The binder covered a surface of the recombination-associated protein RdgC, from a Myxococcales bacterium, made of strands and adjoining loops in which hydrophobic and charged side chains lay close together. The starting design was a helical minibinder of 68 residues.

Target, possibly a single domain: MGAFQGGLTFRRYTVEGELPKDFRDRFHQGITKYTFRPIDPGGEEERALGWADALFPLEPEIFQERYRFDEYIVLSLRIDTLSVPGSLLKLYTEAECKRYMAEHQKETMNRYEKAEAKERVKLELRRKLLPGIKVIDMVWNLTEGQVRFFASAEKINMEFMELFEQTFELQLIPDSPFTAGLFGGPVLSEALKERLERVEPTVFVDADVMAAAMTEV

Starting binder: SIEELFEVRQQARNATSDAERIALLDKNLDRFEAEYDDFVEGSDDEEERDLYRVFFFFLKHVRDYLKQ

Folding the sequences together gives this model.
């Protein structure tokens, strides 16, 4: 699937500030600094976001010759979520608690021991799961100072605005109070909305593999 | 249609070599270019026309980059 979420629904922004004379190098340096980096499964992050190539969003490097043409910059925002499903975490935590109690000859576990068991299970599951991936396009017309971002969700638009301002050191102003998340983007035809698709790959770990890895009860 | 542009973008993502990507883009961009004026004249939505143009030229730009 392409990266278009929700069809051609987008929010429009005006870019405030002047482009510096060296904007090509400055923007590329900013984009490189904030290029998407994968979640470390050994850490605690459940969400990561950064810039990605609009055609090849899984590639780790972004090339200026691809994203800039004519008066446009076309990039995507990539958002990965690495979330352990609650039901999976609960099931495997219960198994780990039983293993721990059997190993230590205990009939109960205190709050600290249960929390530690849950964290061990969470880390093991994080190493076995693949993140969910969202890719959301941005189209920036440099000469008109116009940005279109193809998401309607308020949280995602807020994250986008923050990243944009950090990357480019330019401020985004929503074009209308009515389009600033409360009223959505421009009205699009229903046919266009229905023809668009979004892919979020999510992979679950085999329960038997995880049980073997966590305990021998 | 704009949906067809997005389908071609997805096909290009799934291709296994740059030569395959270039061939795919060449074939489809020739067709899109032939249909461009009819689409633009047939659409009542200025935003739709502009977005079609931007993404058409984006794909063309990337095809040209891959040929370098």
């Amino acid at each position: 699937m392409g990266a278009f979420q929700g069809g051609l629904t987008f929010r429009r922004y005006t870019v405030e500030g002047e482009l510096p004379k060296d904007f090509r190098d400055r923007f590329h340096q900013g984009i490189t600094k904030y290029t998407f980096r994968p979640i470390d499964p050994g850490g605690e992050e459940e969400r990561a976001l950064g810039w990605a190539d609009a055609l090849f969003p899984l590639e780790p490097e972004i090339f200026q010759e691809r994203y800039r043409f004519d008066e446009y910059i076309v990039l995507s925002l990539r958002i990965d979520t690495l979330s352990v499903p609650g039901s999976l975490l609960k099931l495997y935590t219960e198994a780990e608690c039983k293993r721990y109690m059997a190993e230590h000859q205990k009939e109960t576990m205190n709050r600290y021991e249960k929390a530690e068991a849950k964290e061990r299970v969470k880390l093991e599951l994080r190493r076995k799961l693949l993140p969910g991936i969202k890719v959301i396009d941005m189209v920036w017309n440099l000469t008109e100072g116009q940005v279109r971002f193809f998401a309607s969700a308020e949280k995602i638009n807020m994250e986008f605005m923050e990243l944009f301002e950090q990357t480019f050191e330019l401020q985004l102003i929503p074009d209308s109070p009515f389009t600033a998340g409360l009223f959505g983007g421009p009205v699009l035809s229903e046919a266009l909305k229905e023809r668009l698709e979004r892919v979020e790959p999510t992979v679950f770990v085999d329960a038997d593999v995880m049980a073997a890895a966590m305990t021998e009860v | 249609s704009i949906e067809e542009l997005f389908e071609v973008r997805q096909q290009a993502r799934n291709a296994t070599s740059d030569a395959e990507r270039i061939a795919l883009l060449d074939k489809n961009l020739d067709r899109f270019e032939a249909e461009y004026d009819d689409f633009v004249e047939g659409s009542d939505d200025e935003e739709e026309r502009d977005l079609y143009r931007v993404f058409f030229f984006f794909l063309k730009h990337v095809r040209d980059y891959l040929k370098q």

Every structure described here, like every gain, loss or lack of change in binding, was computed rather than measured. Each design was made from, and compared with, the best one so far, termed the template. All edits were in the binder.

A binder carrying p.Ser1Asp and p.His61Trp was predicted to fall sharply in affinity. Ser1 had made no lasting contact, whereas His61, in helix 3, had hydrogen-bonded to the backbone of target Glu65 and Arg68 and rested against Arg66 and Phe69. The variant could not be placed reliably on the target. Tryptophan may have been too bulky to reproduce those bonds, although the edits were not separated.

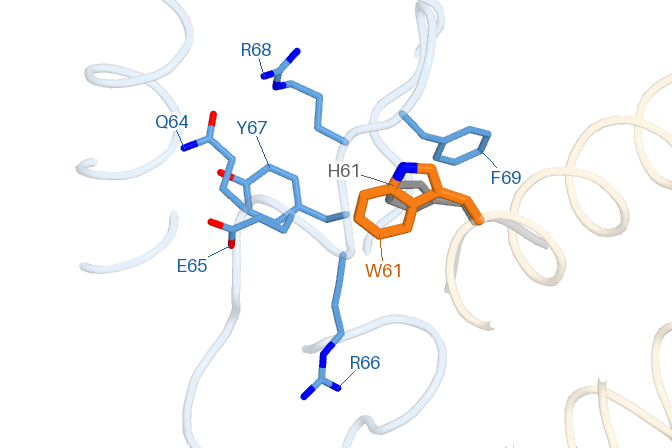
The p.His61Trp site near target Glu65, Arg66, Arg68 and Phe69, with the variant laid onto the earlier pose (old side chain gray, new orange, target blue). These views use one predicted model apiece and draw its polar contacts as dashes; the description keeps to bonds found in a majority of the models.

With p.Phe6Met applied, predicted binding was maintained. Phe6, in helix 1, had lain against target Leu8 and Leu196; methionine found no consistent partner. The binder shifted, its Asp50 gaining a hydrogen bond to target Tyr72 and its Arg53 a salt bridge to Glu71. The ring was apparently dispensable, or its loss was offset.

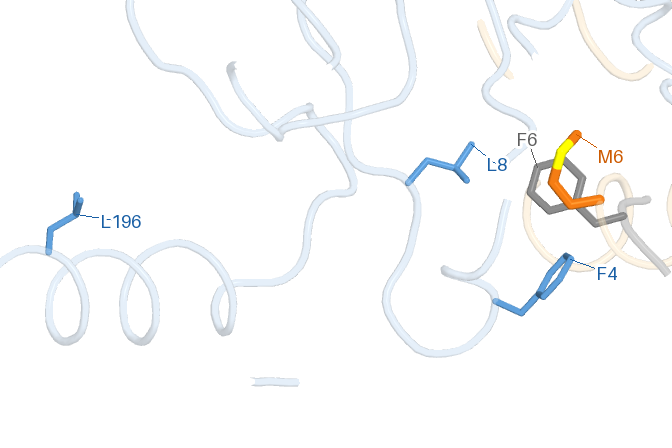
The p.Phe6Met edit with target Phe4, Leu8 and Leu196.

When p.Glu47Asn was introduced, the prediction was for looser binding. Glu47, in helix 3, had packed against target Phe10 and formed salt bridges with Arg12 and Arg148. Asparagine only grazed these arginines and Phe204. Being both shorter and uncharged, it was probably a poor partner for this basic patch.

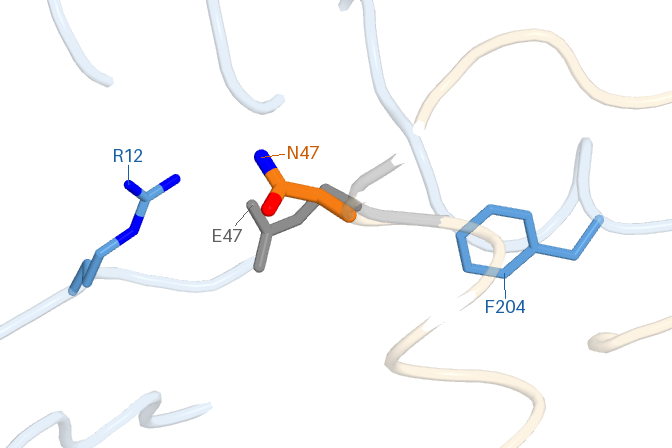
The p.Glu47Asn edit with target Arg12 and Phe204, the old binder laid onto the new pose.

Introducing p.Phe6Glu, p.Arg9Val and p.Arg13Tyr into helix 1 greatly lowered the computed affinity. Glu6 met target Phe4 and Gln5 instead of the leucines. Val9 still touched target Leu55 but could not replace the salt bridge from Arg9 to Asp137. Tyr13 kept contact with target Pro57 while losing the hydrogen bonds from Arg13 to the backbone of Ala54 and Leu55. Removing both arginines plausibly left the target's Asp137 and this backbone without partners, though no single edit could be blamed.

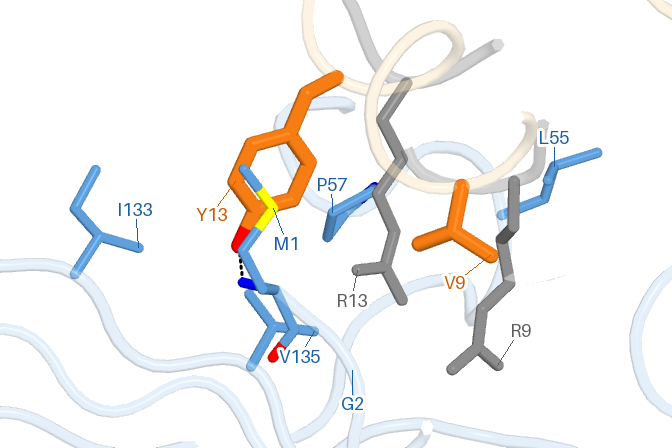
The p.Arg13Tyr and p.Arg9Val edits with target Leu55, Pro57 and Val135, the old binder laid onto the new pose.

In the p.Leu51Phe variant, the modelled hold on the target was weaker. Leu51, in helix 3, had nestled among target Phe10, Arg148 and Phe150. Phenylalanine retained only Phe150 and reached Leu188 as the binder moved, suggesting that a rigid ring fitted this space less well than a branched aliphatic chain.

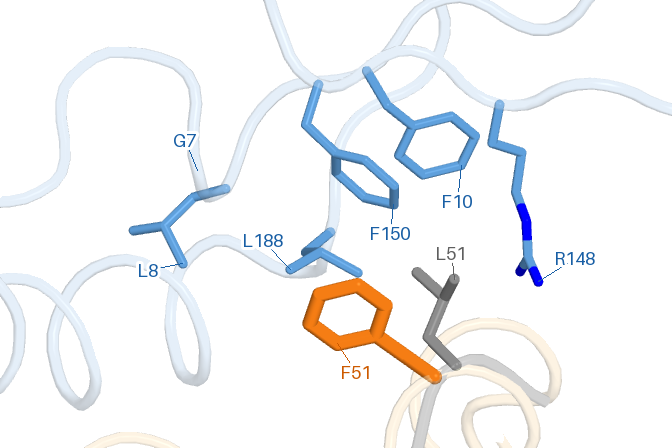
The p.Leu51Phe edit with target Phe10, Arg148, Phe150 and Leu188.

Once the binder carried p.Phe57Ile, its predicted affinity fell. Phe57, in helix 3, had merely brushed target Phe69, and isoleucine actually packed against it, so the local contact did not explain the result. The binder also shifted, losing hydrogen bonds from Arg13 and His61 to the target backbone while gaining salt bridges elsewhere.

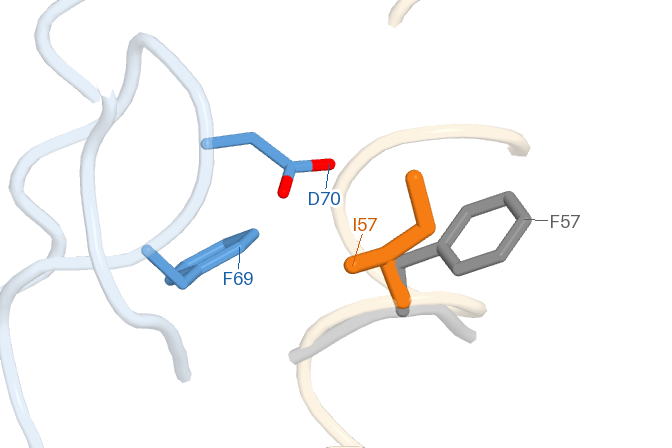
The p.Phe57Ile edit with target Phe69 and Asp70.

With p.Val54Gly applied, computed binding was severely reduced. Val54, in helix 3, had sat against Tyr72 and Val139 on the target's strands; glycine scarcely reached Phe69 and Tyr72. Removing the side chain probably left a cavity in the middle of the interface, and glycine also tends to destabilize helices.

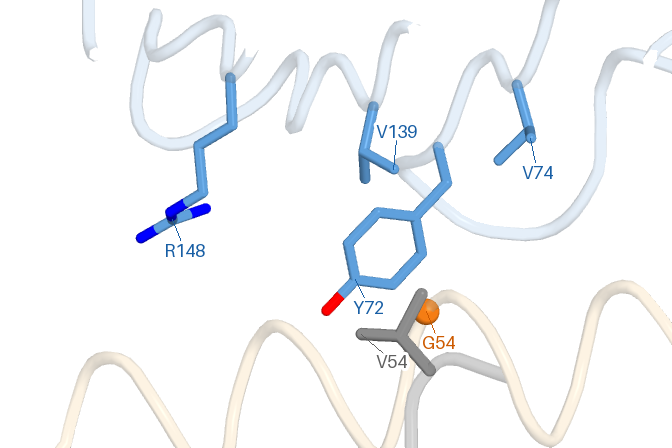
The p.Val54Gly edit with target Tyr72, Val74, Val139 and Arg148.

Introducing p.Gln10Thr and p.Asp45Phe gave steady predicted binding. Neither original residue had engaged the target consistently. Thr10, in helix 1, skimmed target Phe4, and Phe45, in a loop, packed against Phe183. This extra hydrophobic contact at the rim brought no net benefit, perhaps because backbone hydrogen bonds were lost as the binder moved.

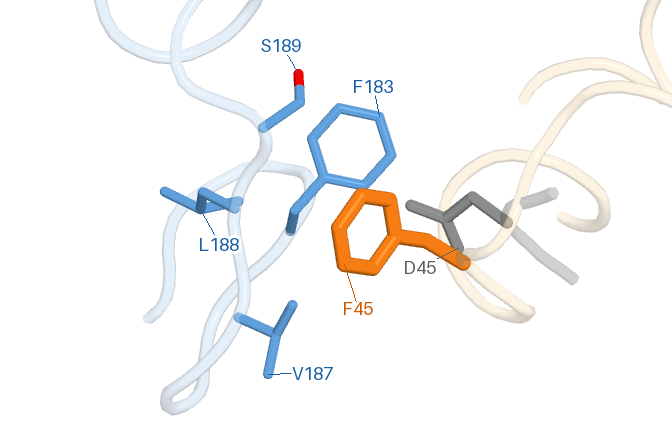
The p.Asp45Phe edit with target Phe183, Val187 and Leu188.

Placing p.Glu48Gln and p.Leu51Phe in helix 3 lowered the modelled affinity. Position 48 stayed clear of the target before and after. Phe51 met target Leu8 and Phe150 but again gave up Phe10 and Arg148. Since p.Leu51Phe alone had behaved similarly, the ring was the likely cause.

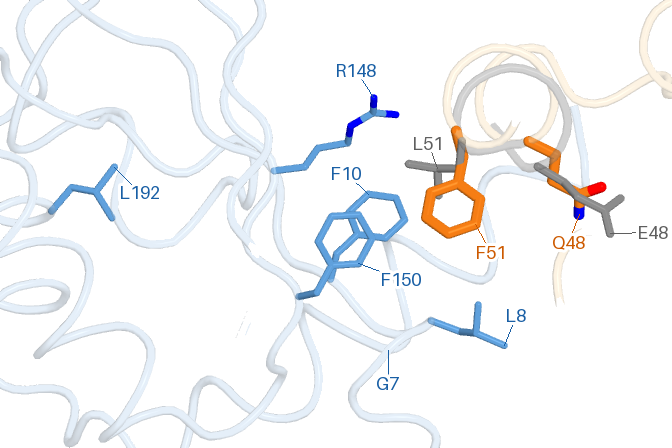
The p.Leu51Phe and p.Glu48Gln edits with target Leu8, Phe10, Arg148 and Phe150.

In the variant with p.Gln10Asn and p.Asp50Glu, the predicted hold was essentially unchanged. Asn10 only brushed the target's N-terminal loop. Glu50, in helix 3, preserved the salt bridge from Asp50 to target Arg148 and added a hydrogen bond to Tyr72. Either acid therefore seemed able to serve here.

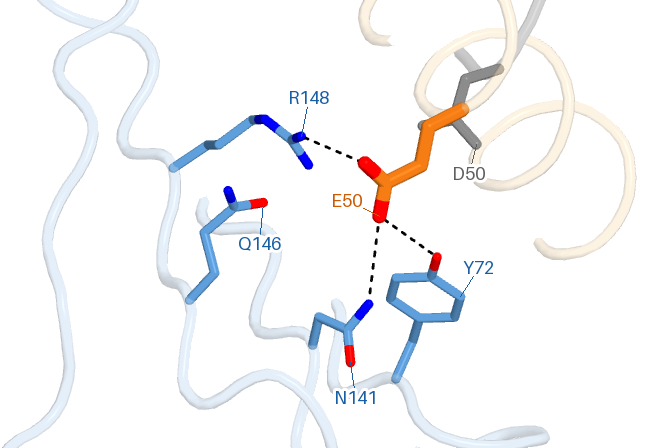
The p.Asp50Glu edit with target Tyr72, Gln146 and Arg148.

When the binder carried p.Arg9Phe, its predicted affinity rose. Arg9 had touched target Leu55 and paired with Asp137; phenylalanine packed against Ala54, Leu55 and Asp137. As the binder shifted, its Arg13 took over the salt bridge to Asp137. That bridge had also appeared in designs that did not improve, so the likelier source of the gain was the ring covering this hydrophobic loop while the acid stayed paired. This design became the template.

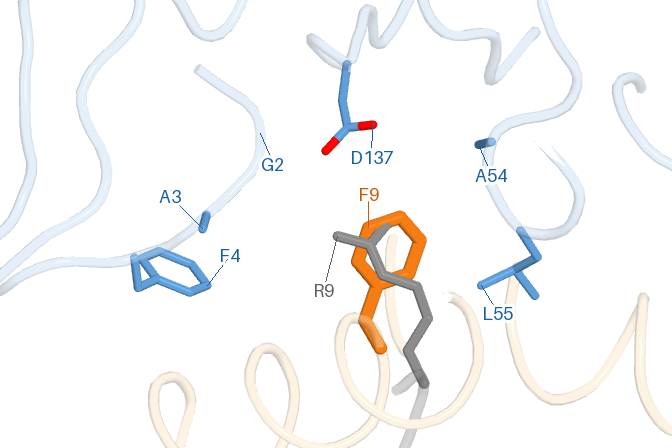
The p.Arg9Phe edit with target Phe4, Ala54, Leu55 and Asp137.

With p.Phe57Trp applied, computed binding was maintained. In the new template, binder Phe57 packed against target Phe69, whereas tryptophan made only glancing contact. The larger ring seemed to be tolerated at this edge without finding anything more to hold. The template was retained.

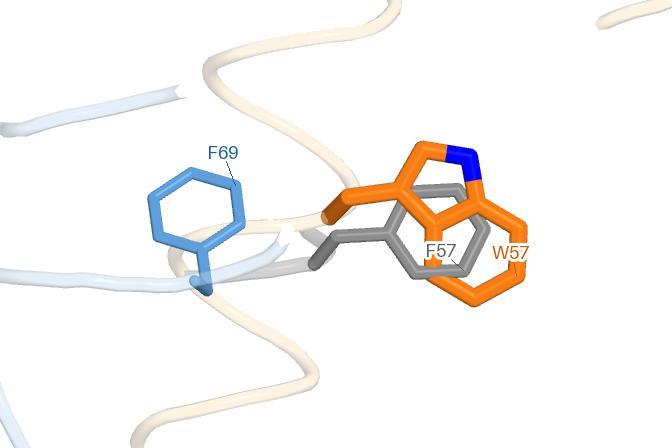
The p.Phe57Trp edit with target Phe69.

When p.Ile2Leu and p.Phe57Leu were introduced, the prediction was for tighter binding. Leu2, at the start of helix 1, kept the contact from Ile2 to target Leu8 and added Leu182. Leu57 packed against target Phe69, as phenylalanine had. Leucine suits helices better than β-branched isoleucine, which might have mattered at both positions, but neither edit was tested alone. Both were carried forward into the new template.

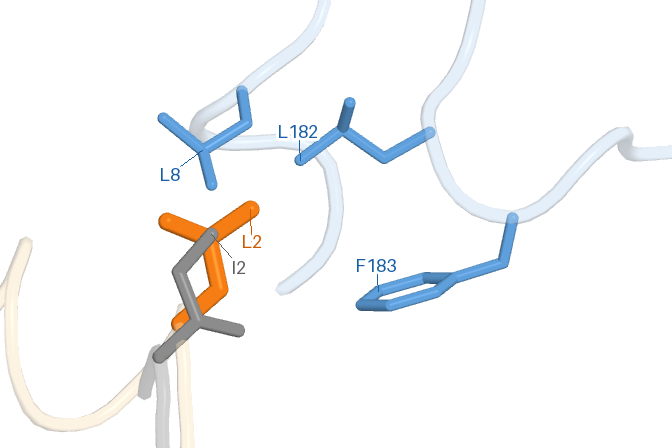
The p.Ile2Leu edit with target Leu8, Leu182 and Phe183.

Introducing p.Glu7Lys, p.Gln10Pro and p.Arg13Leu into helix 1 lowered the predicted affinity steeply. Positions 7 and 10 had contributed little contact; Lys7 now met target Ala213 and Pro10 met Gln5. Leu13 lay against target Met1 and Gln5, abandoning the Ala54 backbone, Leu55, Pro57 and Asp137, all of which Arg13 had engaged. Binder Phe9 also left target Leu55 and Asp137. Loss of the arginine and distortion of the helix by proline were both plausible causes.

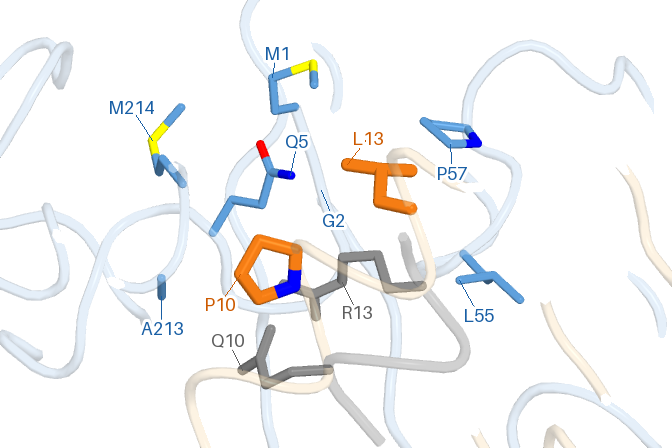
The p.Arg13Leu and p.Gln10Pro edits with target Met1, Gln5, Leu55 and Pro57.

In the variant with p.Asn14Met, p.Arg21Ile and p.Glu47Gln, the modelled hold was about the same. Position 14 remained out of contact. Ile21, in helix 2, kept the arginine's contact with target Phe56 and added Leu55. Gln47 lost the salt bridges and the contact with target Phe10, but still leaned on Arg12 and hydrogen-bonded to Arg148. Its length may have preserved what asparagine could not, or Ile21 may have compensated. These edits were not kept.

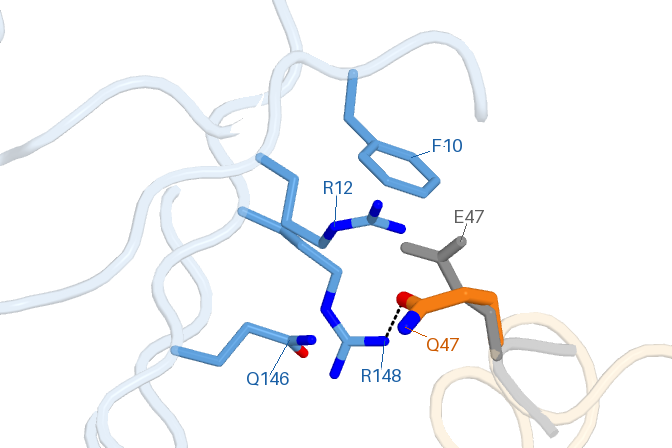
The p.Glu47Gln edit with target Phe10, Arg12 and Arg148.

A binder carrying p.Glu47Asp, p.Leu51Ile and p.Val62Asn, all in helix 3, was predicted to rise in affinity. Asp47 preserved the salt bridges to target Arg12 and Arg148, suggesting that a short side chain sufficed when charged. Ile51 kept target Phe10 and Arg148 and exchanged Leu182 for Phe150. Val62 had packed against target Leu55 and Phe56; Asn62 retained Leu55 and hydrogen-bonded to the backbone of Arg66. The gain could not be apportioned, and all three edits entered the template.

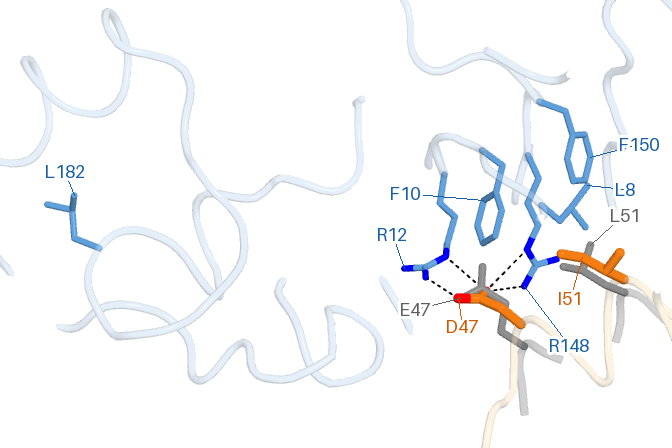
The p.Leu51Ile and p.Glu47Asp edits with target Phe10, Arg12, Arg148 and Phe150.

With p.Phe6Ala applied, predicted binding was maintained. In this template, binder Phe6 rested on target Phe4 and Leu8, while alanine hardly reached Leu8. As with methionine earlier, the result implied that this ring contributed little despite its contacts. The template stayed as it was.

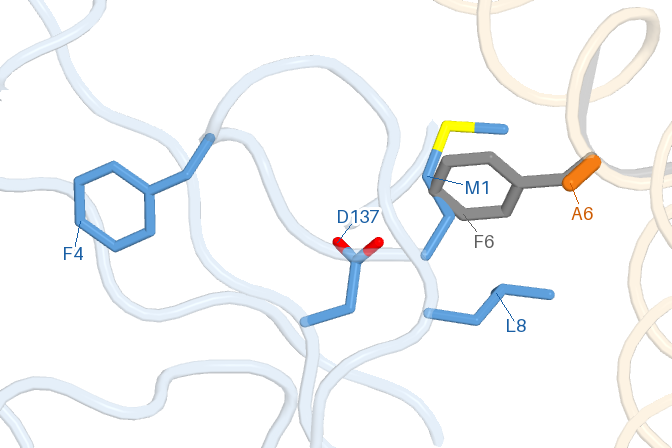
The p.Phe6Ala edit with target Phe4, Leu8 and Asp137.

When p.Arg21Tyr and p.Val54Phe were introduced, the prediction was for much looser binding. Tyr21 kept target Leu55 but lost Phe56. Phe54 added target Val74 to the valine's partners, Tyr72 and Val139, yet binder Phe9 lost Ala54, Leu55 and Asp137, and binder Asp50 came close to the like-charged target Glu71. The ring may have been too large for this central site, though a contribution from Tyr21 could not be excluded.

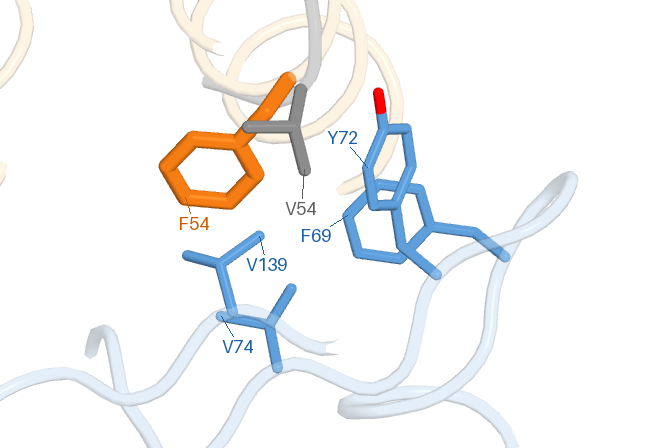
The p.Val54Phe edit with target Phe69, Tyr72, Val74 and Val139.

The best design overall carried p.Ile2Leu, p.Arg9Phe, p.Glu47Asp, p.Leu51Ile, p.Phe57Leu and p.Val62Asn. It was predicted to bind far better than the starting design, with a confidently modelled interface.

Final binder: SLEELFEVFQQARNATSDAERIALLDKNLDRFEAEYDDFVEGSDDEDERDIYRVFFLFLKHNRDYLKQ

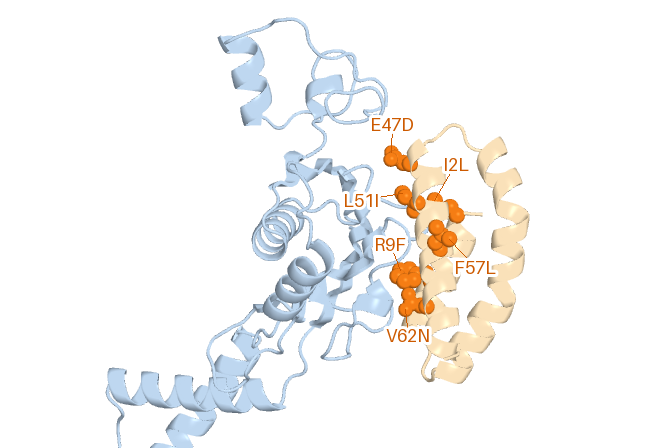
The whole final complex, with the target pale blue, the binder pale orange and the side chains that differ from the start as orange spheres.

The predictions favored a binder whose third helix laid well-fitted hydrophobic side chains across the target's strands: an aliphatic residue at position 51 against target Phe10, Arg148 and Phe150, and valine at 54 against Tyr72 and Val139. Binder Phe55 and Phe58 completed this core but were never varied. At its margin, acids at binder positions 47 and 50 suited the target's Arg12 and Arg148 patch, although glutamine at 47 was tolerated alongside other edits. At the helix's far end, the best design used His61 and Asn62 to hydrogen-bond to the target backbone at Glu65 and Arg66. In helix 1, the favored arrangement was phenylalanine at 9 on target Ala54 and Leu55, with arginine at 13 pairing with Asp137.

Binder position 6 was permissive, and added contact from position 45 brought no evident gain. The predictions argued against glycine at 54, phenylalanine at 51, asparagine at 47 and isoleucine at 57. Less certainly, because other edits accompanied them, they also disfavored phenylalanine at 54, tryptophan at 61, proline within helix 1 and any loss of Arg13.